A surface that mixes exposed hydrophobic groups with charged ones poses a double problem: a binder must cover the former while giving the latter partners to make up for lost water. The site considered here, on the biofilm protein TabA from Martelella, was such a surface, and the binder was an antibody Fv. None of these antibodies was made or assayed; all structures and binding effects were predictions.

Target sequence: MITGHLDCLQRAGNEFPDAVFSVLDALAVMDFHDIEDGEIALAGHGLTARLFSLQTHPREAGKAESHLENIDIHLVVSGAEKIVQAPLTDAVDATRQGQHENDNLFYDLPAEPVTAVTLKPGDFAVLFPWDLHAPGCSVPGEDSVRKVVVKLPLASLKAG

Starting Fv: VH: EVQLVESGGGLVQPGGSLKLSCAASGFSIRNSFIHWVRQASGKGLEWVGRIRPEYVNYATAYAASMRGRLTISRDDSKNTAFLQMNSLKSDDTAMYYCVITGFIKGYQWGQGTLVTVSS VL: DIVMTQSPLSLSVTPGEPASISCRSSQSLVDKNGDNYLEWYLQKPGQSPQPLIYLDSYRFSGVPDRFSGSGSGTDFTLKIIRVEAEDAGTYYCMQSRQAPRTFGQGTRLEIK

Modelled complex:
């Protein structure tokens, strides 16, 4: 998992895969406040961003997910959320529920160890296939979040 | 470094036309919202119009006072936006600013270009 | 069009003292998500405007924390906790809720 703020992107050295940095750089200059929620084509070829709002929920009500073929890039536009993350170890993978649906795999969120990150406007999280995550968790004093999610194909990270 | 440079201002007679340019450097405007804002000498700021990027179909909007007299366009391959002004009036005399808006990094103002409409 | 009304139109402040500028909109600037689409700008003498605040209360990067925005719906306030000499200029509020975007008439801040 990579976390940060769009303001700090210029200080990043080689920590980001080029495809991830390209998406974050494009998101940094988009005016989300002048557009409706929905699907947005990114300047990056073949990628779409999903801009949407949701009511946040207690961590206990959330479901944990992962993706086999895609990297999730989450960006908070307004409001706030917590994303709970855990490594997708063999023990956690054994808790998988149901069948793969649209590159989504669902799990019971492990009790420990977990990481929780609070995202506020301009904060992002990059979630790889091995990052089990439960997004949309509530932050004290915040009921909702407006966010962008980009599904970046893992294949786009092939060694350059 | 990020810069916006307006050009194409000058003296024009009433009823005339001008095309202003806004050239960006240090970043690509491809995903940026581009606005024009004007300020008459000693007066406040007035939004003139904007053009959206390709991902929202280059949609334009204009201030009511300017509708029918203005065309905002862009050439993303040249990293440049344009404001075509027609049927100019003396009260269009102002400094014209190019403005890029965005979530975090898009808020940049140029230095402006002066348009003077006088007989 | 949404009309933006600022008050006062001019104020003079001793360095180190607070300043407060009000902005009122003719229509609510809140959207369905509770976001207030109000921005604040500073235009220093001889310069183009610079952004201070977006969505009523969020400072742009590099803006000192002595600047704060507050309010909701139709009534908004920009506060400067301790005014500095570099804060001199004209302050504008602007609504970004709908096109056409509209500015307040400006508030000139002078330093005594």
């Amino acid at each position: 998992m990579i976390t940060g703020h769009l303001d700090c992107l210029q200080r990043a050295g080689n920590e980001f895969p080029d495809a991830v940095f390209s998406v974050l750089d494009a998101l940094a200059v988009m005016d989300f406040h002048d557009i409706e929620d929905g699907e947005i084509a990114l300047a990056g070829h073949g990628l779409t961003a999903r801009l949407f709002s949701l009511q946040t929920h207690p961590r206990e009500a959330g479901k944990a997910e992962s993706h086999l073929e895609n990297i999730d890039i989450h960006l908070v536009v307004s409001g706030a959320e917590k994303i709970v993350q855990a490594p997708l170890t063999d023990a956690v993978d054994a808790t998988r529920q149901g069948q793969h649906e649209n590159d989504n795999l669902f799990y019971d969120l492990p009790a420990e160890p977990v990481t929780a990150v609070t995202l506020k406007p301009g904060d992002f999280a990059v979630l790889f296939p091995w990052d089990l995550h439960a997004p949309g968790c509530s932050v004290p004093g915040e009921d909702s979040v407006r966010k962008v999610v980009v599904k970046l194909p893992l294949a786009s990270l092939k060694a350059g | 470094e990020v810069q916006l440079v307006e050009s194409g201002g000058g003296l024009v007679q009433p009823g005339g036309s001008l095309k202003l340019s806004c050239a960006a450097s240090g970043f690509s405007i491809r995903n940026s919202f581009i606005h024009w804002v004007r300020q008459a000498s000693g007066k406040g700021l007035e939004w003139v119009g904007r053009i959206r990027p390709e991902y929202v179909n280059y949609a334009t909007a204009y201030a009511a006072s300017m509708r029918g007299r203005l065309t905002i366009s862009r050439d993303d391959s040249k990293n440049t936006a344009f404001l075509q002004m027609n049927s100019l009036k003396s009260d269009d005399t102002a400094m014209y600013y190019c403005v890029i808006t965005g979530f975090i990094k898009g808020y940049q103002w140029g230095q402006g270009t002066l348009v003077t409409v006088s007989s | 069009d949404i009309v933006m009304t600022q008050s006062p139109l001019s104020l003079s402040v001793t360095p180190g003292e607070p300043a407060s500028i009000s902005c009122r909109s003719s229509q609510s600037l809140v959207d369905k998500n509770g976001d207030n689409y109000l921005e604040w700008y500073l235009q220093k003498p001889g310069q183009s405007p610079q952004p201070l605040i977006y969505l009523d209360s969020y400072r742009f990067s590099g803006v000192p924390d002595r600047f704060s925005g507050s309010g909701s719906g139709t009534d908004f306030t920009l506060k400067i906790i301790r005014v500095e000499a570099e804060d001199a200029g004209t302050y504008y509020c602007m609504q970004s809720r709908q096109a056409p975007r509209t500015f307040g008439q400006g508030t000139r801040l002078e330093i005594k």

Residues were numbered sequentially along each chain, and the starting Fv served as the first lead.

## Candidate 1: light-chain 101

Light-chain R101A was predicted to weaken binding greatly. The arginine, in CDR-L3, had formed a salt bridge with target D31. Alanine could not supply that charge, but no reliable model of the new complex emerged, so the cause of the drop remained uncertain. The starting Fv was retained.

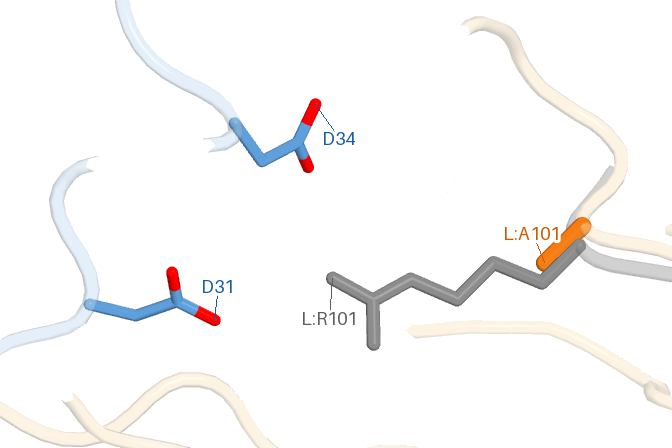
Light-chain R101A near target D31 and D34, with the old side chain gray, the new one orange and target residues blue. Each close-up shows one of several predicted models, with close polar atoms joined by dashes; the description keeps to bonds found in a majority of the models.

## Candidate 2: heavy-chain 31 and 56

Heavy-chain N31L and V56L together improved predicted binding. In CDR-H1, the asparagine had rested against target M30, whereas leucine lay against the target's helical residues A26 and V29. In CDR-H2, the longer leucine settled onto target I35, which valine had only grazed. Better nonpolar coverage was a plausible explanation, although neither replacement could be credited alone. This candidate became the current lead.

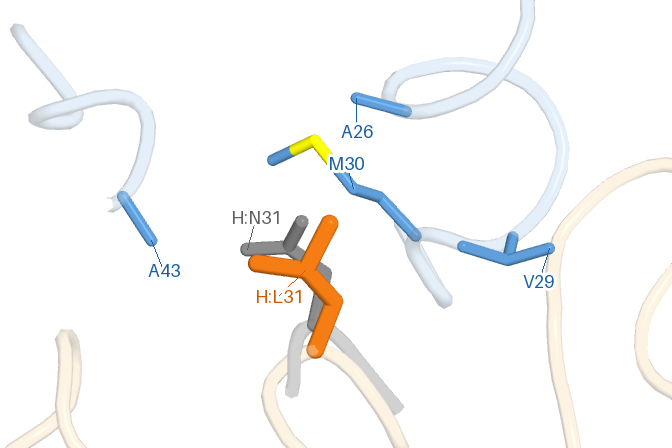
Heavy-chain N31L with target A26, V29, M30 and A43.

## Candidate 3: CDR-H1 and CDR-L1

Heavy-chain L31V with light-chain K32R and Y37L was predicted to be strongly deleterious. The shorter valine met target M30 instead of A26 and V29. The arginine gave up lysine's contact with target S53 and merely brushed E36, while the new leucine kept tyrosine's contact with target H33. Heavy-chain R30 gained a contact with target A43, apparently too little compensation, and the set was discarded.

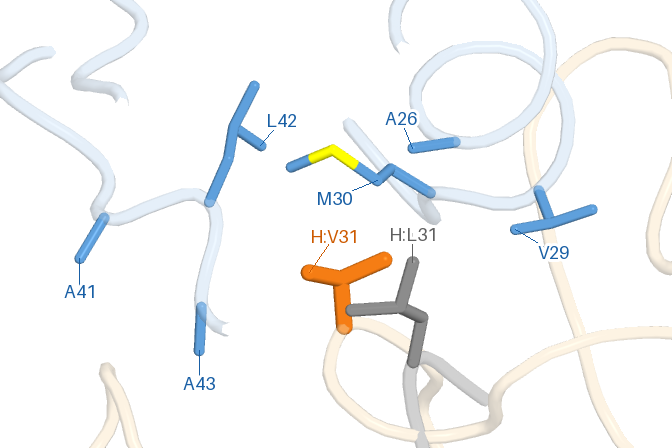
Heavy-chain L31V among target residues including A26, V29 and M30.

## Candidate 4: light-chain 58 and 101

With light-chain Y58R and R101Q, predicted binding was sharply reduced. The CDR-L2 tyrosine had lain against target P121, a favorable pairing of rings, and the original arginine had neutralized target D31. The candidate could not be placed dependably on the target, leaving each replacement's role unknown. Neither was kept.

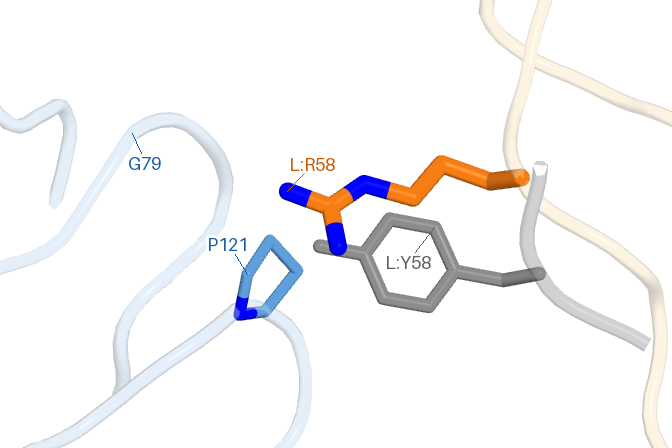
Light-chain Y58R beside target G79 and P121.

## Candidate 5: heavy-chain 33 and 55

The candidate carrying heavy-chain F33Y and Y55H was predicted to bind much worse. In the current lead, heavy-chain F33 covered target M30, D31, D34 and I35, and heavy-chain Y55 covered target M30 and I40. Both replacements added polarity over a partly hydrophobic patch, a possible mismatch that could not be checked without a trustworthy bound structure. Both were dropped.

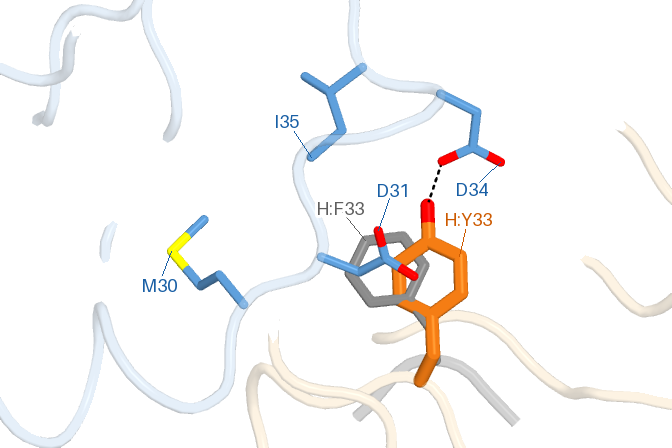
Heavy-chain F33Y with target M30, D31, D34 and I35.

## Candidate 6: heavy-chain 50

Heavy-chain R50L was predicted to weaken binding. The CDR-H2 arginine had formed a salt bridge with target D34, whereas leucine found no lasting partner. Among other shifts, heavy-chain R52 lost its hydrogen bond to the backbone of target D34, and a few contacts appeared elsewhere. This single replacement suggested that the aspartate favored a positive neighbor here, and arginine stayed.

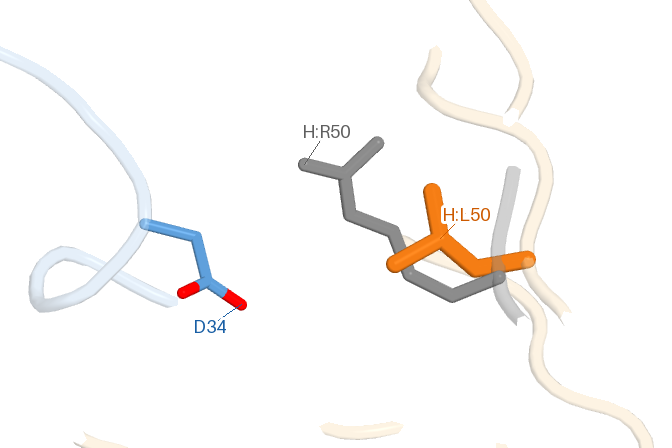
Heavy-chain R50L opposite target D34.

## Candidate 7: CDR-H3, CDR-L1 and CDR-L2

Combining heavy-chain F103I with light-chain N33Y and Y58V greatly reduced predicted binding. The CDR-H3 phenylalanine had occupied a hydrophobic patch formed by target L6, F32, L75, V77, P121 and G122. Isoleucine kept the backbone hydrogen bond to target M30 but covered only A28, F32 and V77, probably underfilling the patch.

The new tyrosine left target S144 and V145, remaining against R146 and bonding to the D37 backbone, while valine still touched target P121. The effects could not be separated, and none of the three was adopted.

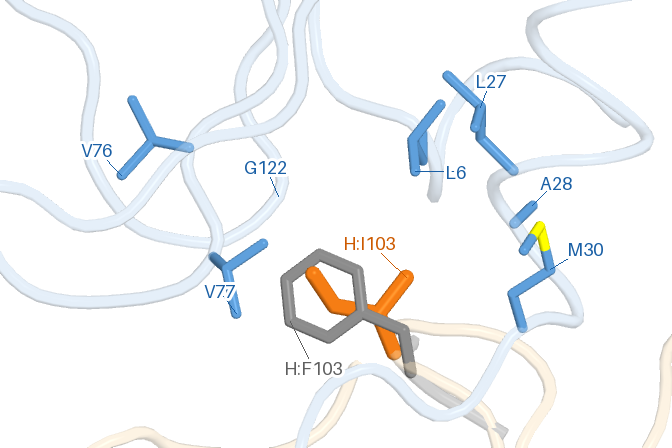
Heavy-chain F103I among target residues including L6, A28, M30 and V77.

## Candidate 8: light-chain 33

Light-chain N33A was predicted to be beneficial. The CDR-L1 asparagine had hydrogen-bonded to target S144 and lain along S144, V145 and R146. Alanine kept the latter two contacts, added target S78 and made a backbone hydrogen bond to S144. A small side chain may have let the loop fit this strand more snugly, with no amide to desolvate. The replacement entered the current lead.

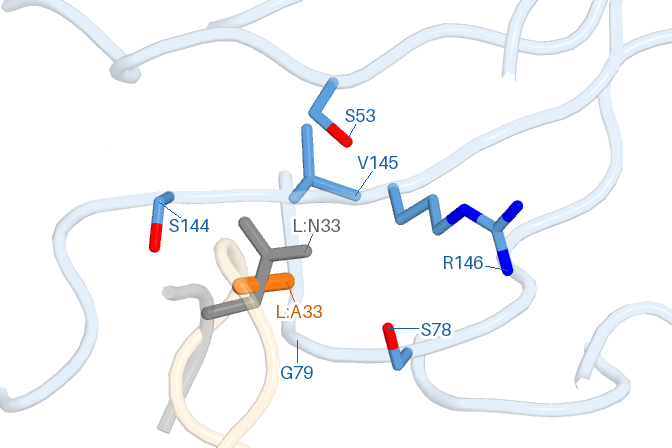
Light-chain N33A near target S78, S144, V145 and R146.

## Candidate 9: CDR-H2 and CDR-L3

Heavy-chain Y55W with light-chain S96Q and R101S was predicted to bind worse. Tryptophan kept target I40 but exchanged M30 and A43 for I35 and A41. Glutamine preserved the hydrogen bond to target H33, while the new serine lost the bridge to target D31. Heavy-chain L56 and light-chain K32 also lost contact with target I35 and S53, respectively. No single cause stood out, and the current lead remained.

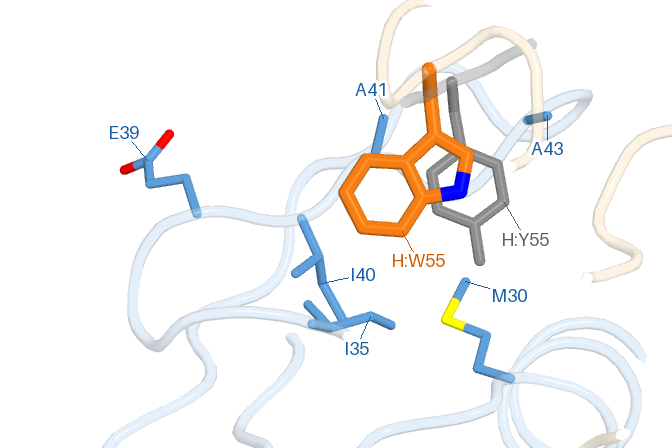
Heavy-chain Y55W near target M30, I35, I40 and A41.

## Candidate 10: heavy-chain 103, light-chain 54 and 58

Heavy-chain F103T, light-chain Y54M and light-chain Y58N were together predicted to weaken binding severely. The phenylalanine had covered the hydrophobic patch around target F32. Light-chain Y58 had rested on target P121, and light-chain Y54, in the framework, had skimmed target H5 and P121. Removing three rings plausibly cost nonpolar contact, but the modelled complex was too uncertain to show this. The candidate was set aside.

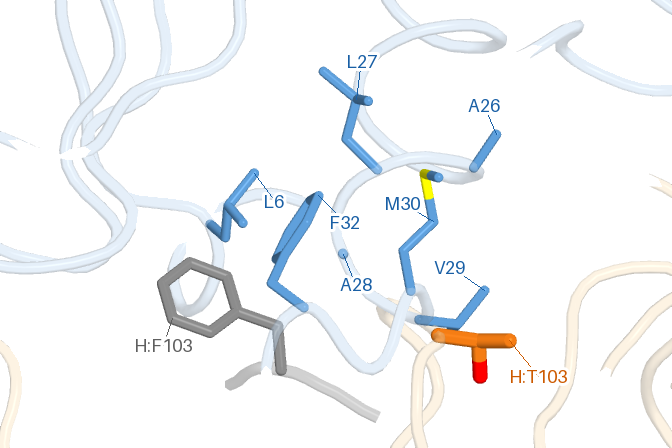
Heavy-chain F103T, laid onto the earlier design's pose, near target L6, A28, M30 and F32.

## Candidate 11: CDR-H2, CDR-H3 and CDR-L1

Predicted binding was improved by heavy-chain Y55F and K105I with light-chain D35S. Phenylalanine kept target M30 and I40 and traded A43 for I35, which heavy-chain L56 released. Isoleucine stayed against target A28 without lysine's hydrogen bonds to Q10 and the A28 backbone. Serine left target S78 but preserved the bond to the G79 backbone, while two light-chain backbone bonds to target S144 disappeared.

Shedding two charges and a ring hydroxyl may have lowered the cost of desolvation enough to outweigh the lost bonds. All three replacements were carried forward.

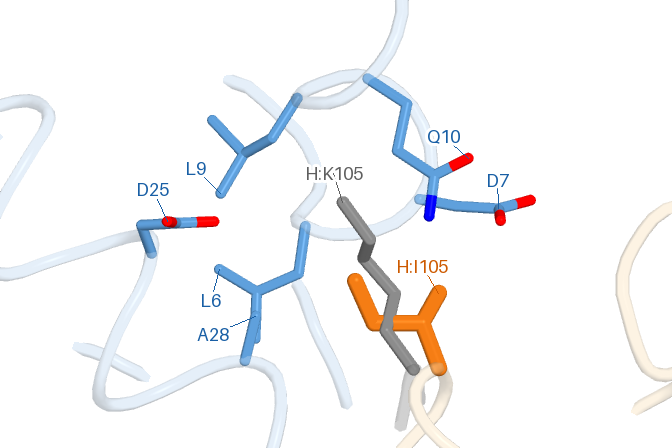
Heavy-chain K105I near target L6, D7, Q10 and A28.

## Candidate 12: heavy-chain 101, 102 and 104

The CDR-H3 replacements heavy-chain T101S, G102S and I104F were predicted to strengthen binding. Heavy-chain S101 kept threonine's hydrogen bond to target D31, and heavy-chain S102 bonded to the backbone of target V29, which glycine had scarcely reached. Where isoleucine had touched target H5 and G122, the new ring covered L6, F32, V77, P121 and G122.

Heavy-chain F103 gave up target L6, L75 and P121 and gained H33, which also acquired a hydrogen bond from light-chain E39. Two rings thus appeared to share the patch, although the serines may also have contributed. This became the current lead.

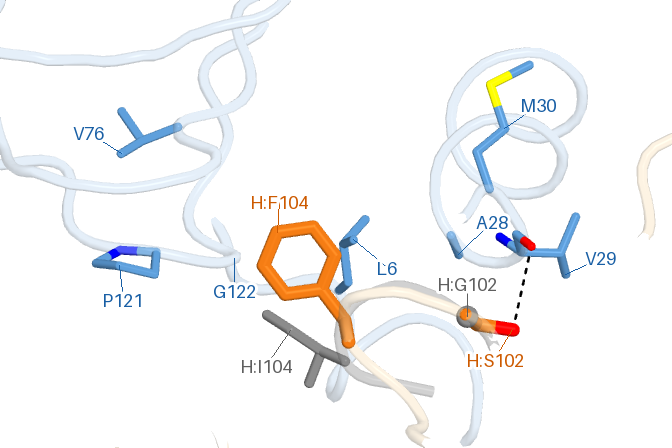
Heavy-chain I104F and G102S near target L6, V29, P121 and G122.

## Candidate 13: light-chain 101 again

Light-chain R101S left predicted binding essentially unchanged. The salt bridge to target D31 vanished, and serine made no persistent contact in its place. The bridge therefore seemed dispensable here, despite the large penalty for alanine in the starting Fv. Either the intervening replacements or the difference between serine and alanine might have been responsible. The current lead kept its arginine.

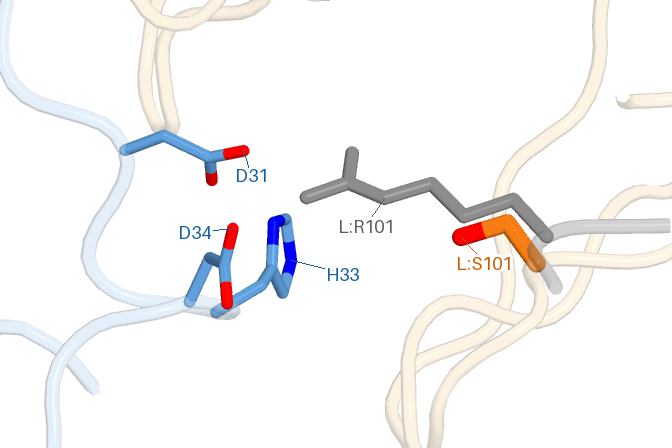
Light-chain R101S with target D31, H33 and D34.

## Candidate 14: heavy-chain 101, light-chain 54 and 96

Heavy-chain S101R with light-chain Y54K and S96L was predicted to be deleterious. Arginine and leucine still touched target D31 and H33, respectively, but lacked the serines' hydrogen bonds, and arginine formed no salt bridge despite its charge. Lysine lost tyrosine's marginal contact with target P121, and light-chain E39 lost its bond to target H33. Unsatisfied polar groups were a likely cost, and the set was not kept.

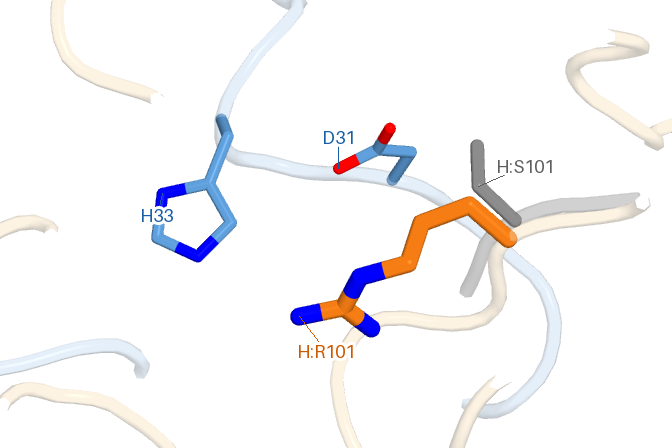
Heavy-chain S101R beside target D31 and H33.

## Candidate 15: heavy-chain 33 and light-chain 55

With heavy-chain F33Y and light-chain L55Y, the Fv was predicted to bind far worse. The heavy-chain tyrosine gained a hydrogen bond to target D34 but lost M30 and I35. The CDR-L2 tyrosine kept leucine's contacts with target S78 and P121 and added bonds to H33 and the V77 backbone. Among mixed changes elsewhere, heavy-chain S102 lost its bond to target V29. The new polar contacts may not have repaid the disturbed packing, and both replacements were rejected.

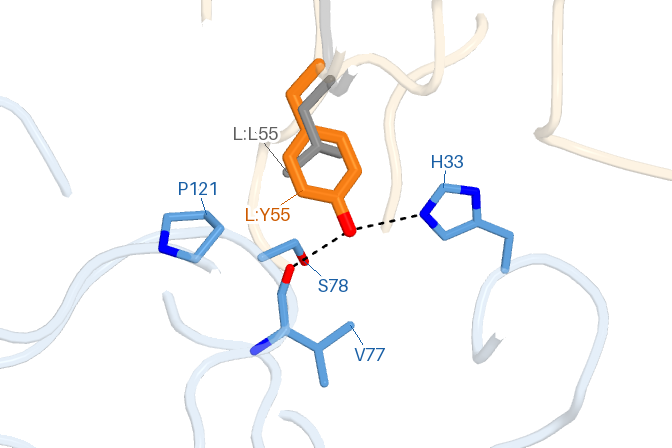
Light-chain L55Y with target H33, V77, S78 and P121.

## The resulting Fv and the site's preferences

Candidate 12 was the best design overall, with a confidently modelled interface and far better predicted binding than the starting Fv. It carried heavy-chain N31L, Y55F, V56L, T101S, G102S, I104F and K105I, with light-chain N33A and D35S.

Final Fv: VH: EVQLVESGGGLVQPGGSLKLSCAASGFSIRLSFIHWVRQASGKGLEWVGRIRPEFLNYATAYAASMRGRLTISRDDSKNTAFLQMNSLKSDDTAMYYCVISSFFIGYQWGQGTLVTVSS VL: DIVMTQSPLSLSVTPGEPASISCRSSQSLVDKAGSNYLEWYLQKPGQSPQPLIYLDSYRFSGVPDRFSGSGSGTDFTLKIIRVEAEDAGTYYCMQSRQAPRTFGQGTRLEIK

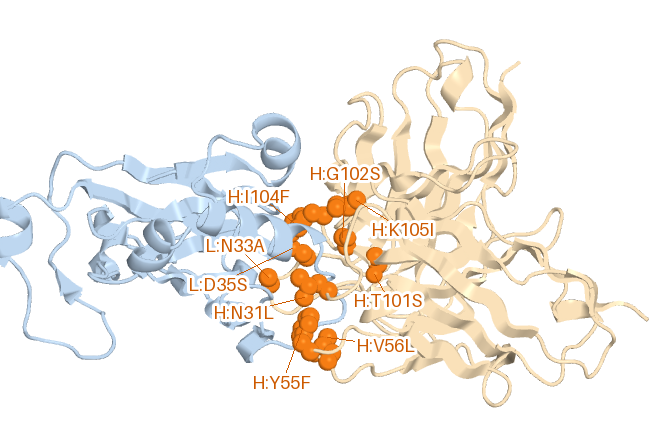
The whole final complex, with the target pale blue, the binder pale orange and side chains that differ from the start as orange spheres.

The predictions favored heavy-chain hydrophobic groups in three places: F103 and F104 around target F32 and V77, F33 and F55 around target I35, and L31 against target A26 and V29. Between these patches, they favored heavy-chain R50 and R52 opposite target D34, and small hydrogen-bonding side chains at heavy-chain 101 and 102 and light-chain 96, facing target D31, the V29 backbone and H33. Alanine suited light-chain 33, while the charge at light-chain 101 was optional in the final background.

Only heavy-chain 50 and light-chain 33 and 101 were varied singly, so the other preferences remained tentative. The changes to avoid, on these predictions, were removing the charge at heavy-chain 50, losing the ring at heavy-chain 103 or light-chain 58, adding a hydroxyl to heavy-chain F33, and putting bulky side chains in place of the serines facing target D31 and H33.